# Mutating a nanobody against a Pseudomonas PAAR domain-containing protein

The target, a PAAR domain-containing protein from Pseudomonas: MSISNDHSAVSFSNELTPEVLATLSPSVTSVTAIYRLATQGSRTRDGGVIRQATSPMTITLSGGQAVGVAQTGDWVEYPDGSQAQIITGAGEHSRLGEHSVALVGSVLSNGDEIIDTLQDCALIAQQAGKSMADDFLAVVG

The starting nanobody: QVQLQESGGGLVQAGGSLRLSCAASGSISSDDAMGWYRQAPGKQREFVAISGYNLIAYAGSVKGRFTISRDNAKNTVYLQMNSLEPEDTAVYYCNVYSGATQYWGQGTQVTVSA

The site includes the target's strand from Ala122 to Ala125, its loop from Glu92 to Glu98, and a patch around Pro56 and Met57. The nanobody initially meets the strand mainly through CDR2, the loop through all three CDRs, and the patch through CDR3 and framework Phe47.

Residues are numbered sequentially along each chain, without an antibody numbering scheme. All structures and binding outcomes here are computed, and none has been measured. Each step mutates the best design so far and is compared with it.

## Step 1: D31E/I56R/Y97N

Q: Does D31E/I56R/Y97N reduce affinity for the target?

A: Yes, predicted affinity decreases. Originally, binder Asp31 hydrogen-bonds to target His93, Ile56 grazes target Leu123 and Ile124, and Tyr97 packs against target Pro56 and Leu96. The variant cannot be placed reliably. Losing a ring and putting charge beside hydrophobic residues are both plausible costs.

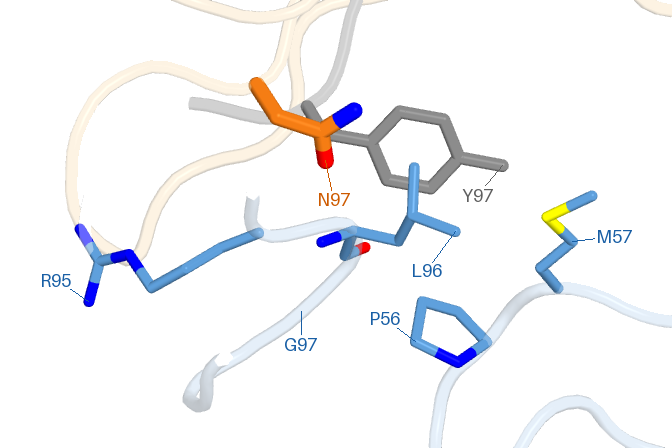
Y97N near target Pro56, Met57 and Leu96, with the old side chain gray, the new one orange and target residues blue. Dashes in these pictures mark polar contacts in a single prediction; the text goes by what most predictions agree on, which may be fewer bonds.

## Step 2: Y53D/Y97S/Q102S

Q: Is Y53D/Y97S/Q102S positive, negative or null for affinity?

A: Strongly negative, by prediction. Binder Tyr53 normally rests on target His93, while Tyr97 and Gln102 share target Pro56. No dependable pose emerges with the smaller, polar replacements, which probably offer too little packing surface.

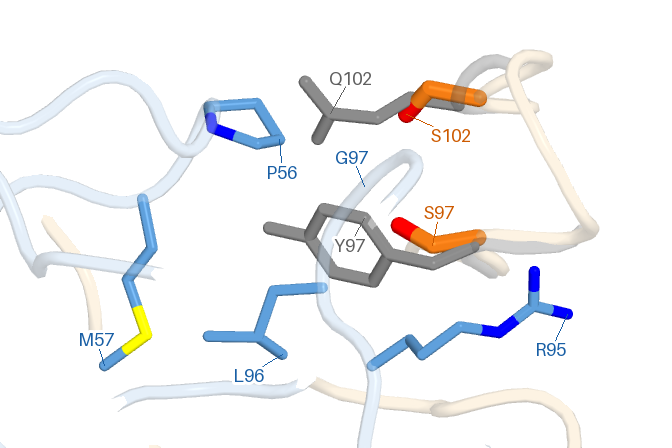
Y97S/Q102S laid onto the earlier design's pose, near target Pro56, Met57 and Leu96.

## Step 3: Y53F/Y97F/Q102L

Q: What happens to binding with Y53F/Y97F/Q102L?

A: Predicted binding decreases. The mutated positions keep their partners, while binder Phe53 adds target Ala133 and Phe97 adds target Gly97 and Glu98. All three mutations remove polar groups, but the contacts do not explain the decline.

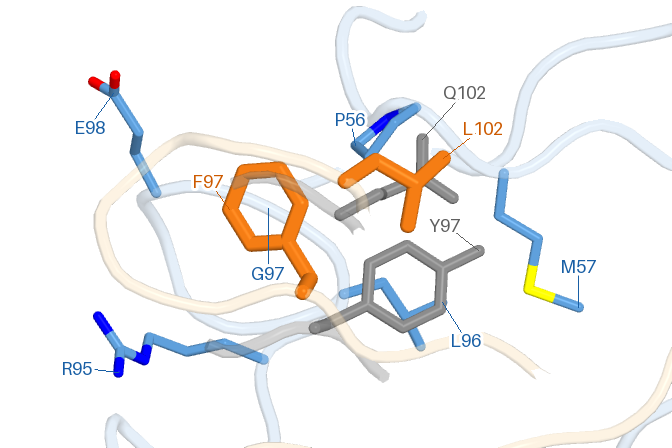
Y97F/Q102L with target Pro56, Leu96, Gly97 and Glu98.

## Step 4: L55V/A57F

Q: Is L55V/A57F enhancing, neutral or detrimental for affinity?

A: Detrimental, in the model. In CDR2, Leu55 reaches target Leu37, Leu96 and Ile124, and Ala57 sits against target Ala122. The variant's position is uncertain. Valine may fall short of that hydrophobic cluster, or phenylalanine may crowd the strand.

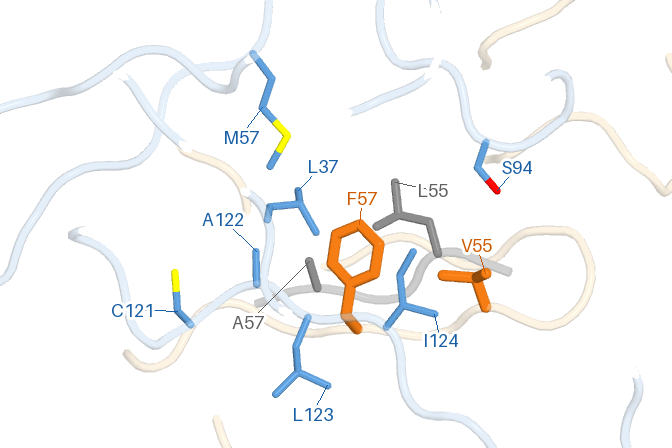
L55V/A57F with target Leu37, Ala122 and Ile124.

## Step 5: I56L/Y58H/Y97F

Q: Could you say whether I56L/Y58H/Y97F favors binding?

A: It is predicted to be about neutral, so the starting design stays. Binder Leu56 touches the target as lightly as isoleucine does, and His58 lacks the backbone hydrogen bond from Tyr58 to target Cys121. Binder Phe97 keeps target Pro56 and Leu96 and adds Met57, suggesting that the ring can serve without its hydroxyl.

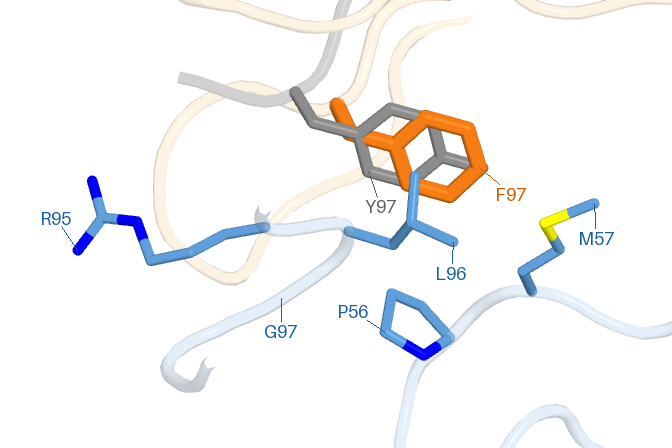
Y97F with target Pro56, Met57 and Leu96.

## Step 6: S98T/G99R

Q: Could S98T/G99R weaken the interaction?

A: Unlikely; it is predicted to strengthen it greatly, and this becomes the best design so far. Ser98 and Gly99 in CDR3 hardly engage the target. Thr98 makes only light contact, but Arg99 packs against target Arg95, despite their like charges, and hydrogen-bonds to the backbone of target Glu98.

Binder Asp32 also gains a salt bridge to target Arg95. The long arginine probably helps secure this loop, although neither mutation is tested alone.

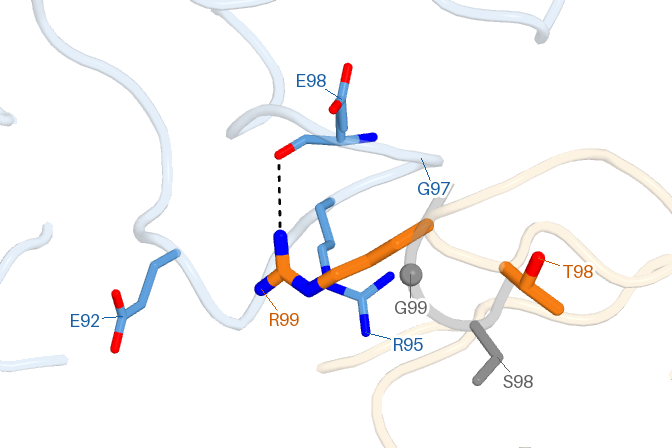
S98T/G99R with target Glu92, Arg95, Gly97 and Glu98.

## Step 7: D31I/N54L/Q102D

Q: Does D31I/N54L/Q102D reduce affinity?

A: No, predicted affinity increases, and all three mutations are carried forward. Binder Ile31 gives up target His93, and Asp102 only brushes target Pro56. Where binder Asn54 made slight contact, Leu54 packs against target Lys130 and Met132 and forms a backbone hydrogen bond with Ala125.

Binder Tyr53 also gains a hydrogen bond to the backbone of target Ser131. Better seating of CDR2 may outweigh the losses, but the credit belongs to the combination.

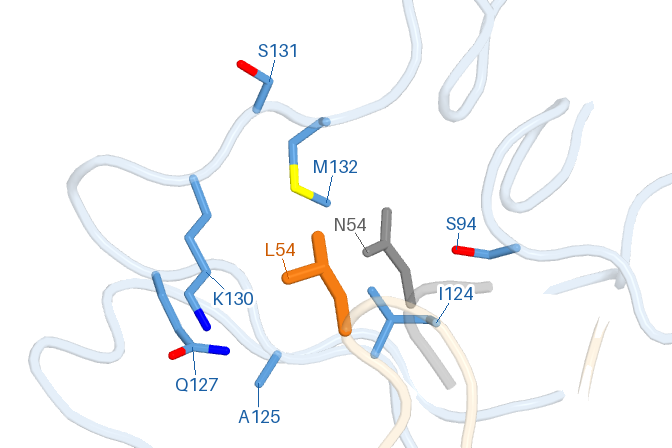
N54L with target Ala125, Lys130, Ser131 and Met132.

## Step 8: A33P

Q: How does A33P rate for affinity: positive, negative or null?

A: Negative, the model suggests. In CDR1, Pro33 packs against target Leu96, which alanine only skims. However, binder Asp32 stops packing on target Arg95, and Ile56 loses packing with target Leu24 and Leu123. The rigid proline may shift how the binder sits.

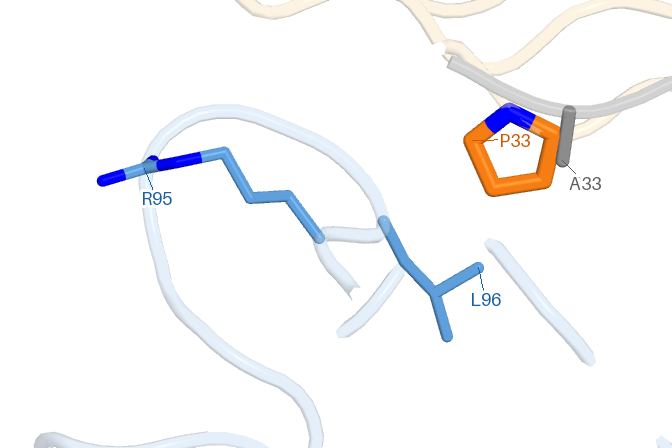
A33P with target Arg95 and Leu96.

## Step 9: Y53P/D102E

Q: If Y53P/D102E is introduced, what happens to binding?

A: Predicted binding falls sharply, with no trustworthy pose. Binder Tyr53 packs on target His93 and hydrogen-bonds with Ser94 and Ser131, whereas binder Asp102 is marginal. Proline lacks the aromatic ring, hydroxyl and backbone NH, making it the likelier cause.

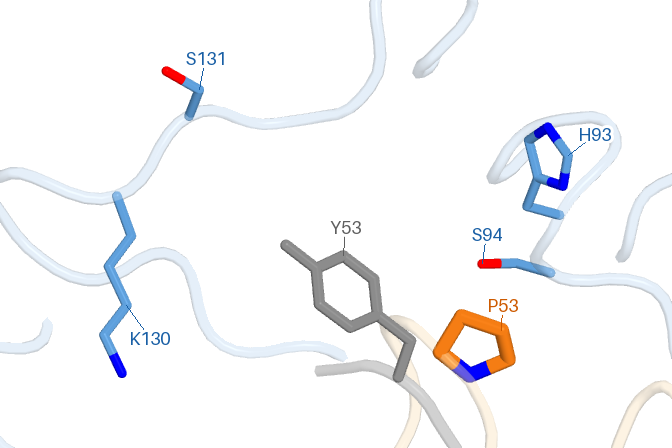
Y53P with target His93, Ser94 and Ser131.

## Step 10: I50P/L55N/D102G

Q: Would you classify I50P/L55N/D102G as enhancing, neutral or detrimental?

A: Highly detrimental to predicted affinity. Binder Ile50 covers target Met57, Leu55 meets target Leu37 and Ile124, and Asp102 contributes little contact. The variant finds no convincing placement. Proline could distort the start of CDR2, and polar asparagine seems ill suited to Leu55's hydrophobic partners.

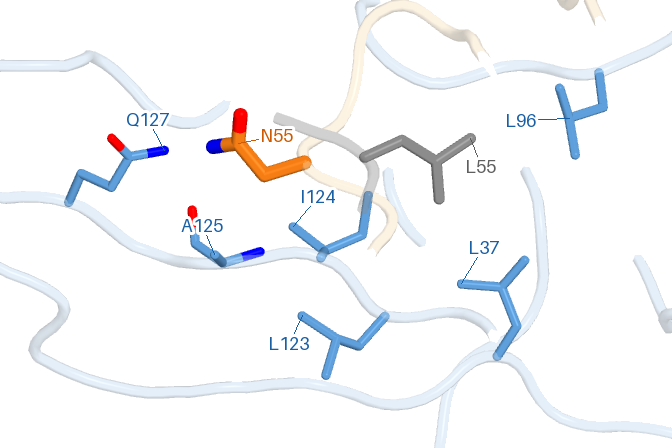
L55N laid onto the earlier design's pose, near target Leu37, Leu96 and Ile124.

## Step 11: Y53D/L54I/R99L

Q: Is Y53D/L54I/R99L a favorable change for binding?

A: No, it is predicted to be very unfavorable. Binder Asp53 retains only a faint touch on target His93. Binder Ile54 packs on target Ile124 but loses Ala125, Lys130 and Met132. Binder Leu99 cannot make the salt bridge that Arg99 now forms with target Glu92. With three anchors disturbed, no single mutation can be blamed.

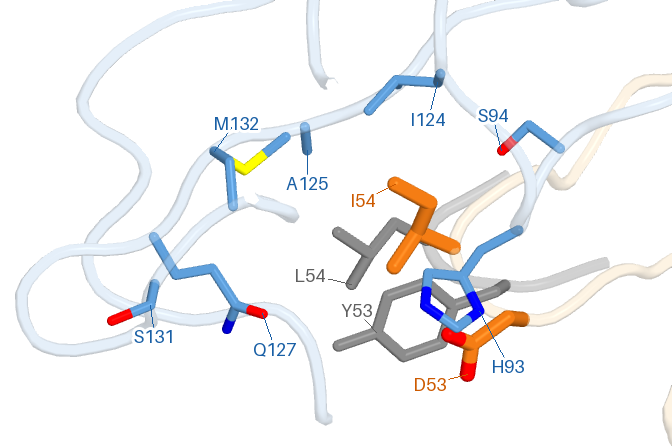
Y53D/L54I with target His93, Ile124, Ala125 and Met132.

## Step 12: A57G

Q: Could A57G weaken the interaction?

A: Probably not; the model has it strengthening, so A57G is kept. Binder Gly57 only grazes target Cys121 and Ala122, giving up alanine's packing on the latter. In the framework, however, Glu46 gains packing on target Thr60, while Phe47 gains a backbone hydrogen bond to Thr60 and packing on Cys121.

Removing the methyl group may let the framework settle closer. The gain comes even though binder Asp32 loses its salt bridge to target Arg95.

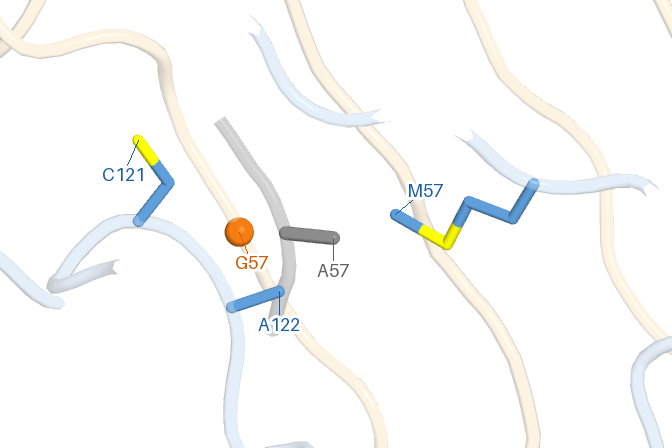
A57G with target Met57, Cys121 and Ala122.

## Step 13: I50T/R99W

Q: Does I50T/R99W reduce affinity?

A: Yes, computed affinity decreases. Binder Thr50 still packs on target Met57, though Phe47 no longer does. Binder Trp99 keeps a backbone hydrogen bond with target Glu98 but loses the Glu92 salt bridge and the Arg95 packing. As with leucine, hydrophobic bulk seems a poor substitute for arginine, although I50T may contribute.

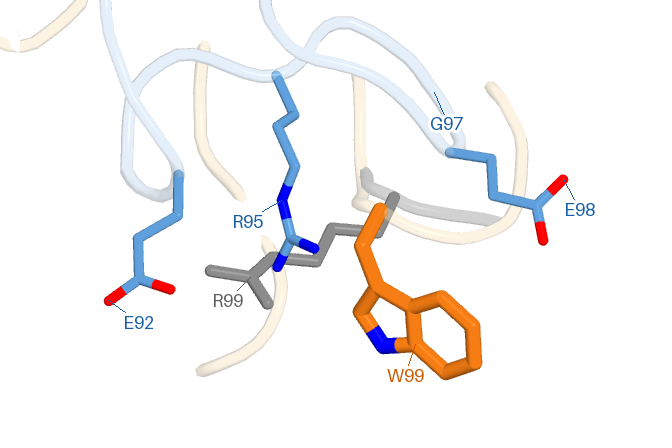
R99W with target Glu92, Arg95 and Glu98.

## Step 14: L54Y/Y97V

Q: Is L54Y/Y97V positive, negative or null for affinity?

A: Heavily negative, as modelled. Binder Tyr54 keeps target Ala125 and Met132 and trades Lys130 for Ile124 and Ser131. Binder Val97 keeps target Leu96 but loses Pro56 and Met57, and framework contacts with target Thr58 and Thr60 also drop away. The missing ring at 97 is the likelier cause, though it is not isolated.

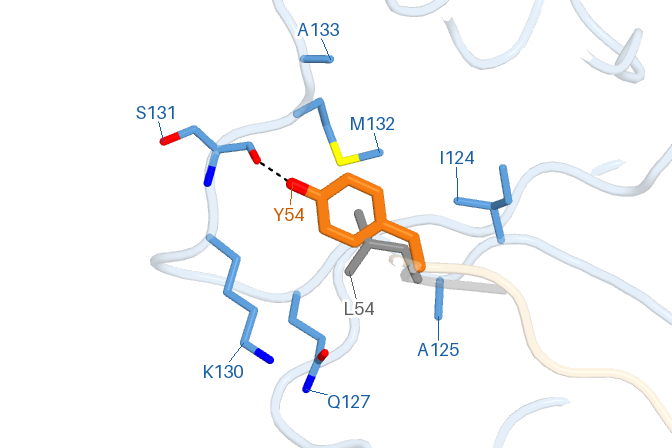
L54Y with target Ile124, Ala125, Ser131 and Met132.

## Step 15: D32E

Q: What happens to binding with D32E?

A: Predicted binding stays about the same, so Asp32 remains. Either acid packs against target Arg95. Binder Leu55 gains target Leu96 and Thr98 bonds to target Gly97, while Tyr53 loses its bond to target Ser94. These shifts may roughly cancel.

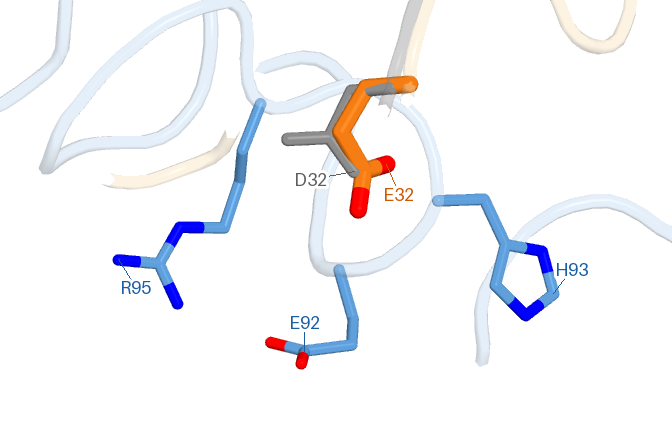
D32E with target Glu92, His93 and Arg95.

## The final design

The best design overall comes from step 12 and carries D31I/N54L/A57G/S98T/G99R/Q102D. Its modelled interface is confident, and it is predicted to bind far better than the start.

Its sequence: QVQLQESGGGLVQAGGSLRLSCAASGSISSIDAMGWYRQAPGKQREFVAISGYLLIGYAGSVKGRFTISRDNAKNTVYLQMNSLEPEDTAVYYCNVYTRATDYWGQGTQVTVSA

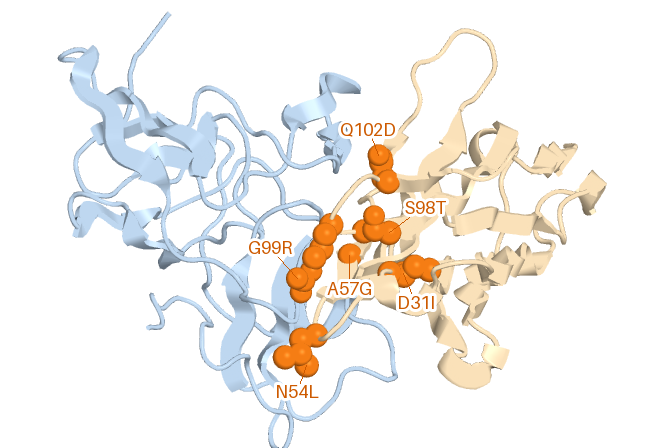
The whole final complex, with the target pale blue, the binder pale orange and side chains that differ from the start as orange spheres.

## What this target wants from a binder

The predictions favor a CDR2 that lies along the target's strand, with binder positions 54, 56 and 58 making backbone hydrogen bonds to target Ala125, Leu123 and Cys121. They favor leucine at 54 for target Lys130 and Met132, leucine at 55 for target Leu37 and Ile124, and tyrosine at 53 for target His93 and Ser131. Glycine at 57, the only improvement isolated to one mutation, appears to help framework Glu46 and Phe47 reach target Thr60.

In CDR3, the models prefer an aromatic ring at 97 over target Pro56, Met57 and Leu96, and arginine at 99 beside target Glu92 and Arg95. Elsewhere on the binder, Ile50 covers target Met57, position 32 accepts either acid, and close contact at 31 and 102 seems dispensable.

The predictions discourage proline at 33. With less certainty, since these mutations come in groups, they also discourage proline at 50 or 53, aspartate at 53, shorter or polar residues at 55, bulk at 57, small residues at 97 and hydrophobic replacements at 99.